# Tuning a minibinder against a WXG100 family protein

The target is a WXG100 family type VII secretion target from Ilumatobacter sp.

Target sequence: MPAPAGASSSYSPELRRRADHLVELAAEIERTVVLRLPDVVAAADAGWSGRRARLCEHMLETNLHQLHRAADELRHTARRFRQRADDLDAALLRQAA

Starting binder: ILDAFEDFSEDGDEMEDAIDEAIEKAGDNKEALKKIKNALKAFMADMKELYKLVKAELEEIAS

All structures and effects on binding described here come from computation, not experiment.

## Trial 1: I36R and I61E

With I36R and I61E, both in its second helix, the binder is predicted to bind much more tightly and becomes the current lead. Ile36 lay against the target's Ala43, Ala44 and Trp48; arginine still reaches Trp48 and hydrogen-bonds to the Val40 backbone. Glu61 gives up isoleucine's hold on target Leu22 and Phe81. That makes arginine the likelier source of the gain, though the changes are not separated.

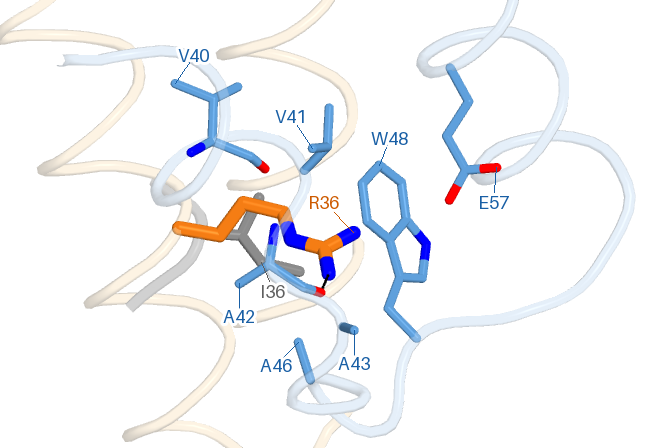
I36R near target Val40, Ala43 and Trp48, with the old side chain gray, the new one orange and target residues blue. Each close-up shows one of several predicted models, with close polar atoms joined by dashes; the text counts only contacts that most of the models share.

## Trial 2: F8M and D11E

F8M and D11E, in the first helix, make predicted binding much weaker, and both are dropped. Met8 meets target Asn63 and Leu67 just as phenylalanine did. Glu11 stays beside target Met59 but loses aspartate's packing and hydrogen bond with Asn63. The longer acid may fit poorly, or the aromatic ring may be missed.

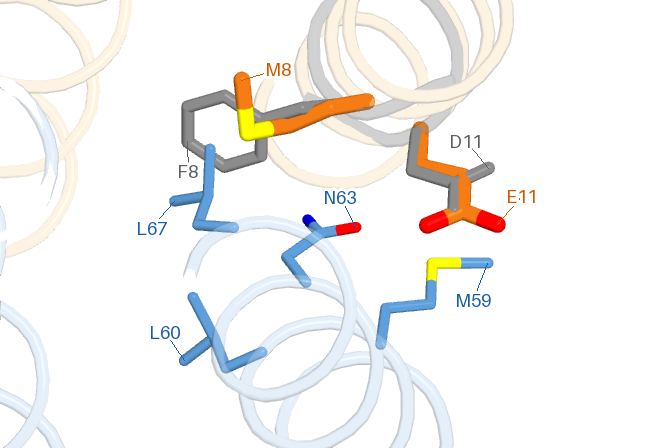
F8M and D11E beside target Met59, Leu60, Asn63 and Leu67.

## Trial 3: D7N and E61I

Combining D7N with E61I gives a design predicted to bind more tightly, and it takes over as the current lead. In the first helix, Asp7 only grazed target Asn63 and Gln66, whereas the neutral amide of Asn7 hydrogen-bonds to Gln66. Restoring Ile61 recovers the hydrophobic contact with target Leu22 and Phe81. Either could account for the improvement.

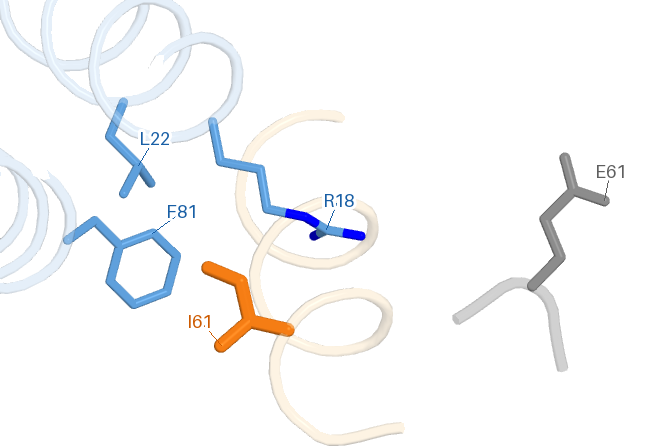
E61I with target Arg18, Leu22 and Phe81, the old binder overlaid on the new pose.

## Trial 4: I1V

I1V alone tightens predicted binding and is carried into the current lead. At the binder's N-terminus, valine keeps isoleucine's contacts with target Glu73 and Leu74, including the backbone hydrogen bond to Glu73, and also reaches Ala70. Being one carbon smaller, it probably settles more closely against this target helix.

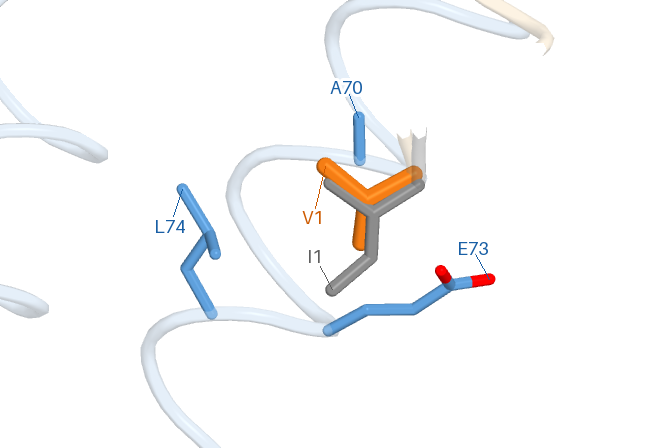
I1V against target Ala70, Glu73 and Leu74.

## Trial 5: V1F and I61L

The design carrying V1F and I61L is predicted to bind much more weakly, so the current lead stands. Phe1 holds on to target Glu73 but loses Ala70 and Leu74. Leu61 preserves the contacts with target Leu22 and Phe81 and adds Arg18. Suspicion falls on the bulky ring, especially as the nearby binder Ala4 also leaves target Leu67.

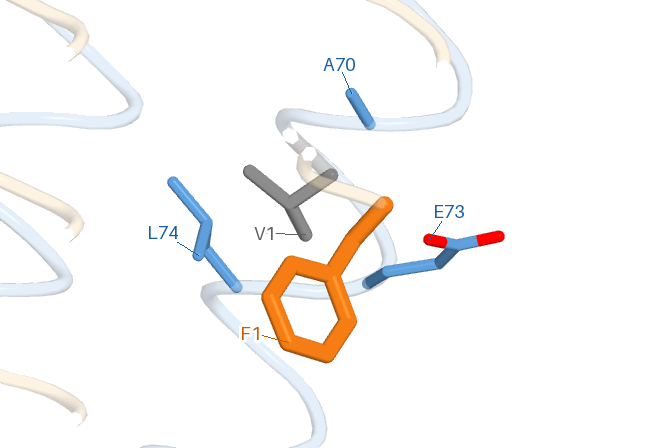
V1F with target Ala70, Glu73 and Leu74.

## Trial 6: V54T and S63D

Predicted binding falls sharply with V54T and S63D, and neither is kept. Val54, in the second helix, bridged target Leu25 and Leu74; threonine retains only Leu74 and brings a hydroxyl to a greasy surface. The binder's C-terminal residue 63 makes no lasting contact as serine or aspartate. Binder Glu60 also ends up near target Glu14, so repulsion may compound the poorer packing.

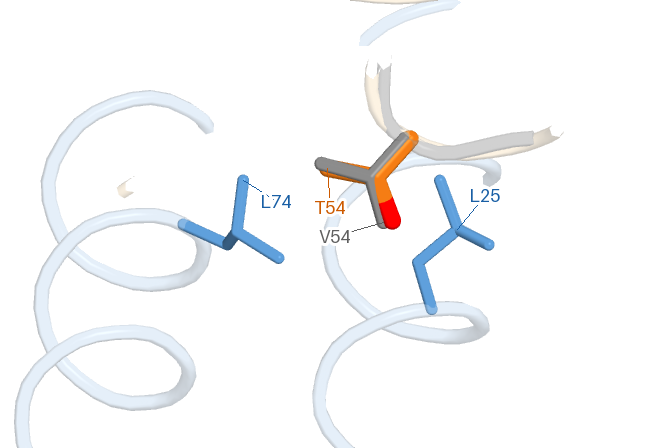
V54T beside target Leu25 and Leu74.

## Trial 7: S9D

S9D leaves predicted binding essentially unchanged and is not adopted. Neither serine nor aspartate at this first-helix position engages the target, which presumably explains why the added charge is tolerated.

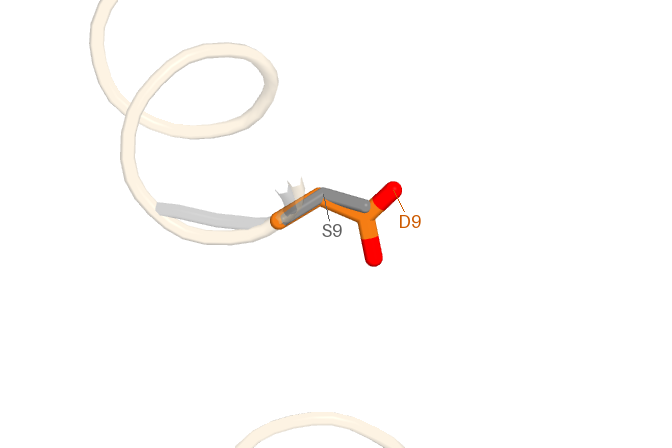
S9D, with no target residue near enough to draw.

## Trial 8: L40A and D46E

Together, L40A and D46E yield a binder expected to bind much more weakly, and they are discarded. Both sit in the second helix. Glu46 keeps aspartate's contact with target Thr32 and its salt bridge to target Arg36, while residue 40 only brushes target Val40 in either form. These contacts do not explain the loss, though removing leucine might loosen the binder's own core.

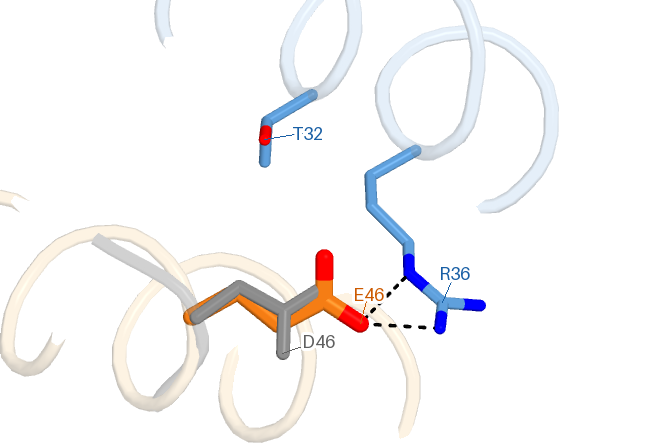
D46E next to target Thr32 and Arg36.

## Trial 9: F8Q and A42N

With F8Q and A42N, the binder is predicted to bind more weakly, leaving the current lead in place. Gln8 still touches target Asn63, but the backbone hydrogen bond that Phe8 makes there in the current lead disappears. Asn42 rests against target Arg36 as alanine did. Binder Phe43 and Met47 lose target Leu64 and Ile29, respectively, hinting that the ring at position 8 supports neighboring packing.

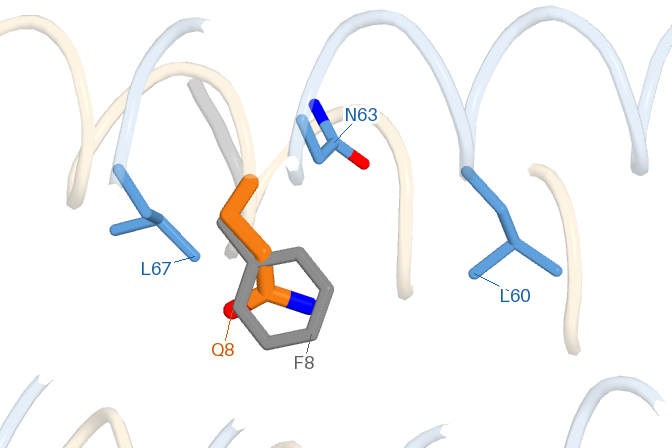
F8Q near target Leu60, Asn63 and Leu67.

## Trial 10: D11E and E57D

D11E paired with E57D is predicted to bind far more weakly and is set aside. This time Glu11 keeps the hydrogen bond to target Asn63, but it again loses the packing there. Asp57, late in the second helix, retains target His21 and Leu22, yet trades the salt bridge with Arg18 for a backbone hydrogen bond and no longer reaches Leu25. Side-chain length may matter at both positions, even with charge conserved.

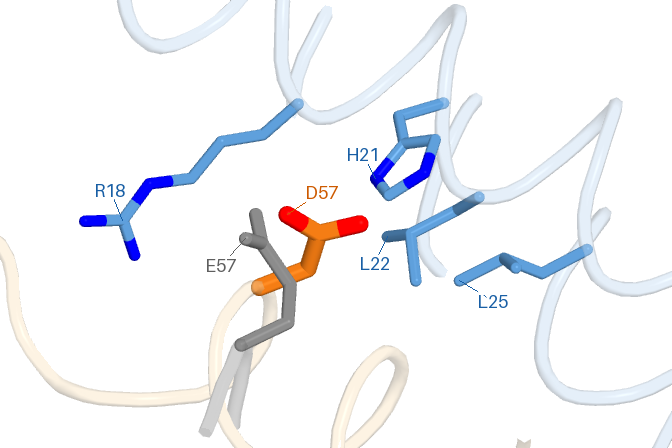
E57D among target Arg18, His21, Leu22 and Leu25.

## Trial 11: F43Y

After F43Y, predicted binding is about the same, and the current lead keeps phenylalanine. From the middle of the second helix, either ring touches target Val33, Arg36 and Val40. Tyrosine exchanges Thr32 and Leu64 for Leu37, so the site appears to accommodate the hydroxyl without rewarding it.

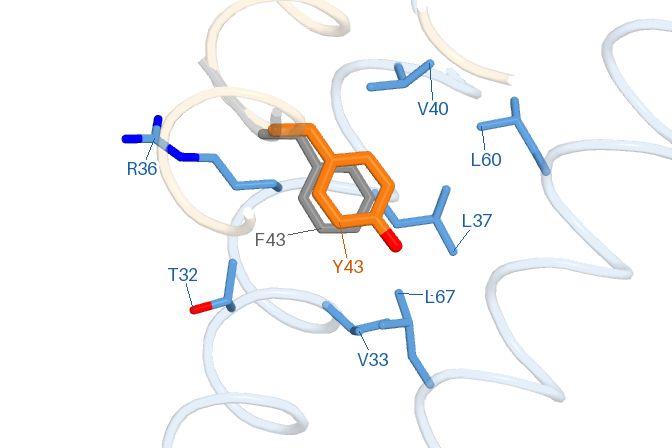
F43Y surrounded by target Thr32, Val33, Arg36, Leu37 and Val40.

## Trial 12: I61F

On its own, I61F weakens predicted binding and is rejected. Phenylalanine forms no persistent contact where isoleucine met target Leu22 and Phe81, and binder Glu57 slips off target Leu25. Hydrophobicity alone is apparently insufficient; the patch seems to suit an aliphatic shape.

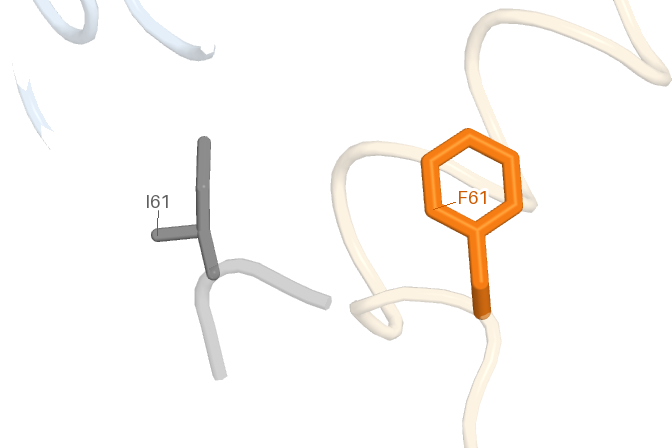
I61F with the old binder overlaid on the new pose and no target residue close enough to show.

## Trial 13: F8L and A39L

The F8L and A39L variant is expected to bind more weakly and goes no further. Leu39, in the second helix, meets the same target Asp39 and Val40 as alanine. Leu8 stays against target Asn63 without the backbone hydrogen bond. As with Gln8, binder Phe43 and Met47 lose target Leu64 and Ile29, which again suggests a supporting role for Phe8, although Leu39 may contribute.

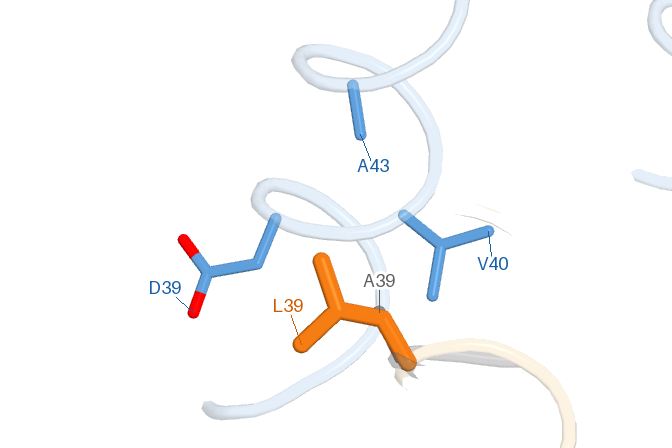
A39L facing target Asp39, Val40 and Ala43.

## Trial 14: V1F and R36F

Introducing V1F and R36F produces much weaker predicted binding, so both are abandoned. Phe1 now lies against target Ile29, Ala70 and Leu74, forfeiting Glu73 and its hydrogen bond. In the current lead, binder Arg36 lies along target Ala43, Ala44 and Trp48; phenylalanine keeps these and adds Val40 and Leu60. The broader contact does not rescue the design, and its own effect cannot be separated from that of Phe1.

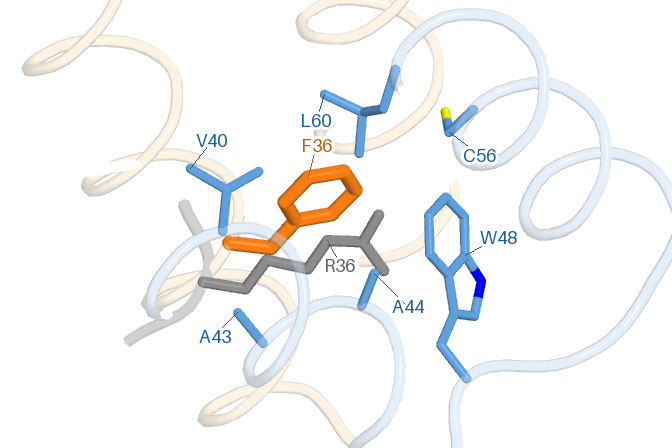
R36F amid target Val40, Ala43, Ala44, Trp48 and Leu60.

## Trial 15: L33M and D46I

L33M with D46I is predicted to bind much more weakly, and the current lead is retained. Early in the second helix, Met33 touches target Trp48 as leucine did. Ile46 contacts target Thr32 and Arg36 but cannot form the salt bridge, and binder Asn7 loses its bond to target Gln66. The missing charge may hurt, but the earlier Glu46 design also fared poorly with the bridge intact.

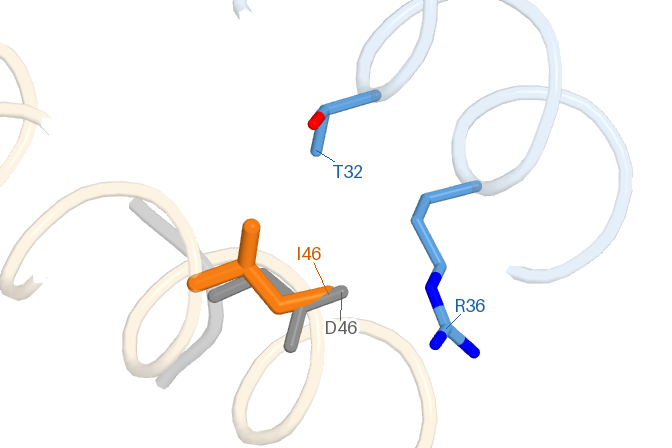
D46I alongside target Thr32 and Arg36.

## Trial 16: M15F and L58G

A large drop in predicted binding follows M15F and L58G, and neither carries forward. In the first helix, Phe15 keeps methionine's contacts with target Cys56 and Leu60 but swaps Met59 for Trp48. Gly58 removes a faint contact with target Leu74, and its binder neighbors Glu57 and Ile61 lose target Leu25 and Phe81, respectively. Glycine may be fraying the second helix, though the rigid ring could also fit badly.

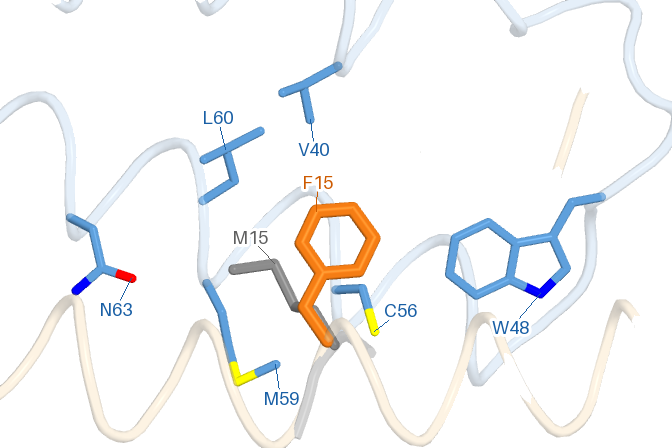
M15F near target Trp48, Cys56, Met59 and Leu60.

## Trial 17: V1Y

With V1Y alone, the binder is predicted to bind much more weakly, and valine stays. Tyrosine touches target Ile29, Ala70 and Leu74 but loses Glu73 and the backbone hydrogen bond. Binder Ala4, Phe5 and Phe43 also let go of target Leu67, Ile29 and Leu64, respectively. Taken with both Phe1 designs, this suggests that an aromatic ring here disturbs the seating of the first helix.

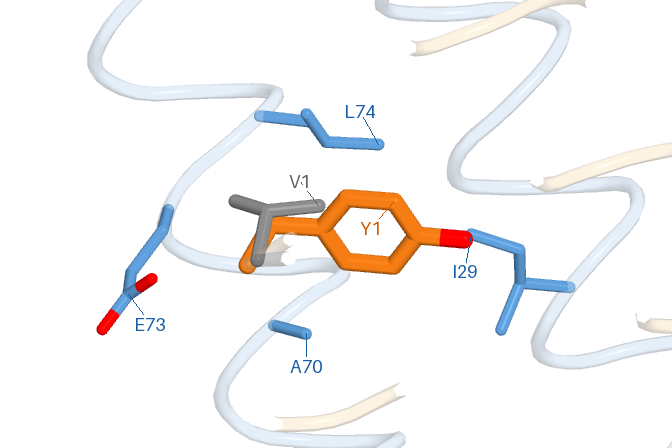
V1Y with target Ile29, Ala70, Glu73 and Leu74.

## The final design

The best design overall comes from trial 4. It differs from the start by I1V, D7N and I36R, and is predicted to bind much more tightly, with a confidently modelled interface.

Final binder: VLDAFENFSEDGDEMEDAIDEAIEKAGDNKEALKKRKNALKAFMADMKELYKLVKAELEEIAS

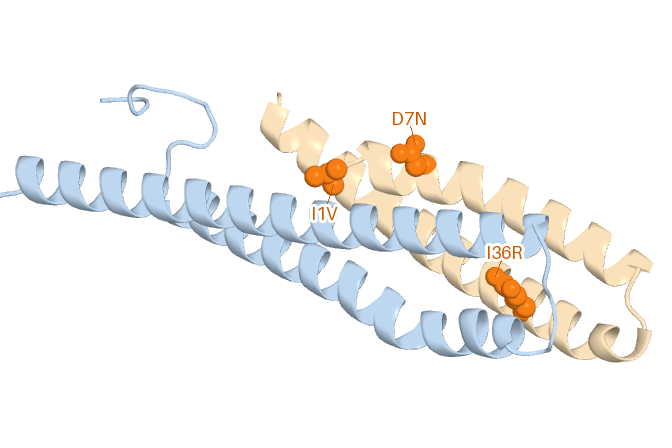
The final complex, with the target pale blue, the binder pale orange and side chains that differ from the start as orange spheres.

## What this target wants from a binder

The predictions favor two helices presenting closely fitted hydrophobic side chains. The clearest preferences are at the binder's ends: a small branched valine at position 1 for target Ala70, Glu73 and Leu74, and isoleucine at 61 for Leu22 and Phe81. Between them, binder Phe8 and Met15 face the target's Cys56 to Asn63 stretch, position 43 takes phenylalanine or tyrosine, and Met47, Leu50 and Val54 cover target Ile29, Leu25 and their neighbors. Binder Ala18, Ile19, Ala22, Leu33 and Arg36 gather around target Trp48.

The favored polar pairings are binder Asn7 with target Gln66, Asp11 with Asn63, Glu21 with Arg52, Asp46 with the target's Arg36, and Glu57 with Arg18 and His21. These, like most of the central packing, were changed only in combination or not at all, so their individual worth is less certain.

The predictions argue most directly against aromatic rings at positions 1 and 61. More tentatively, they discourage replacing Phe8, altering the length of the interface acids, putting a polar group at 54, and trimming Leu40 or Leu58, even though those leucines scarcely meet the target.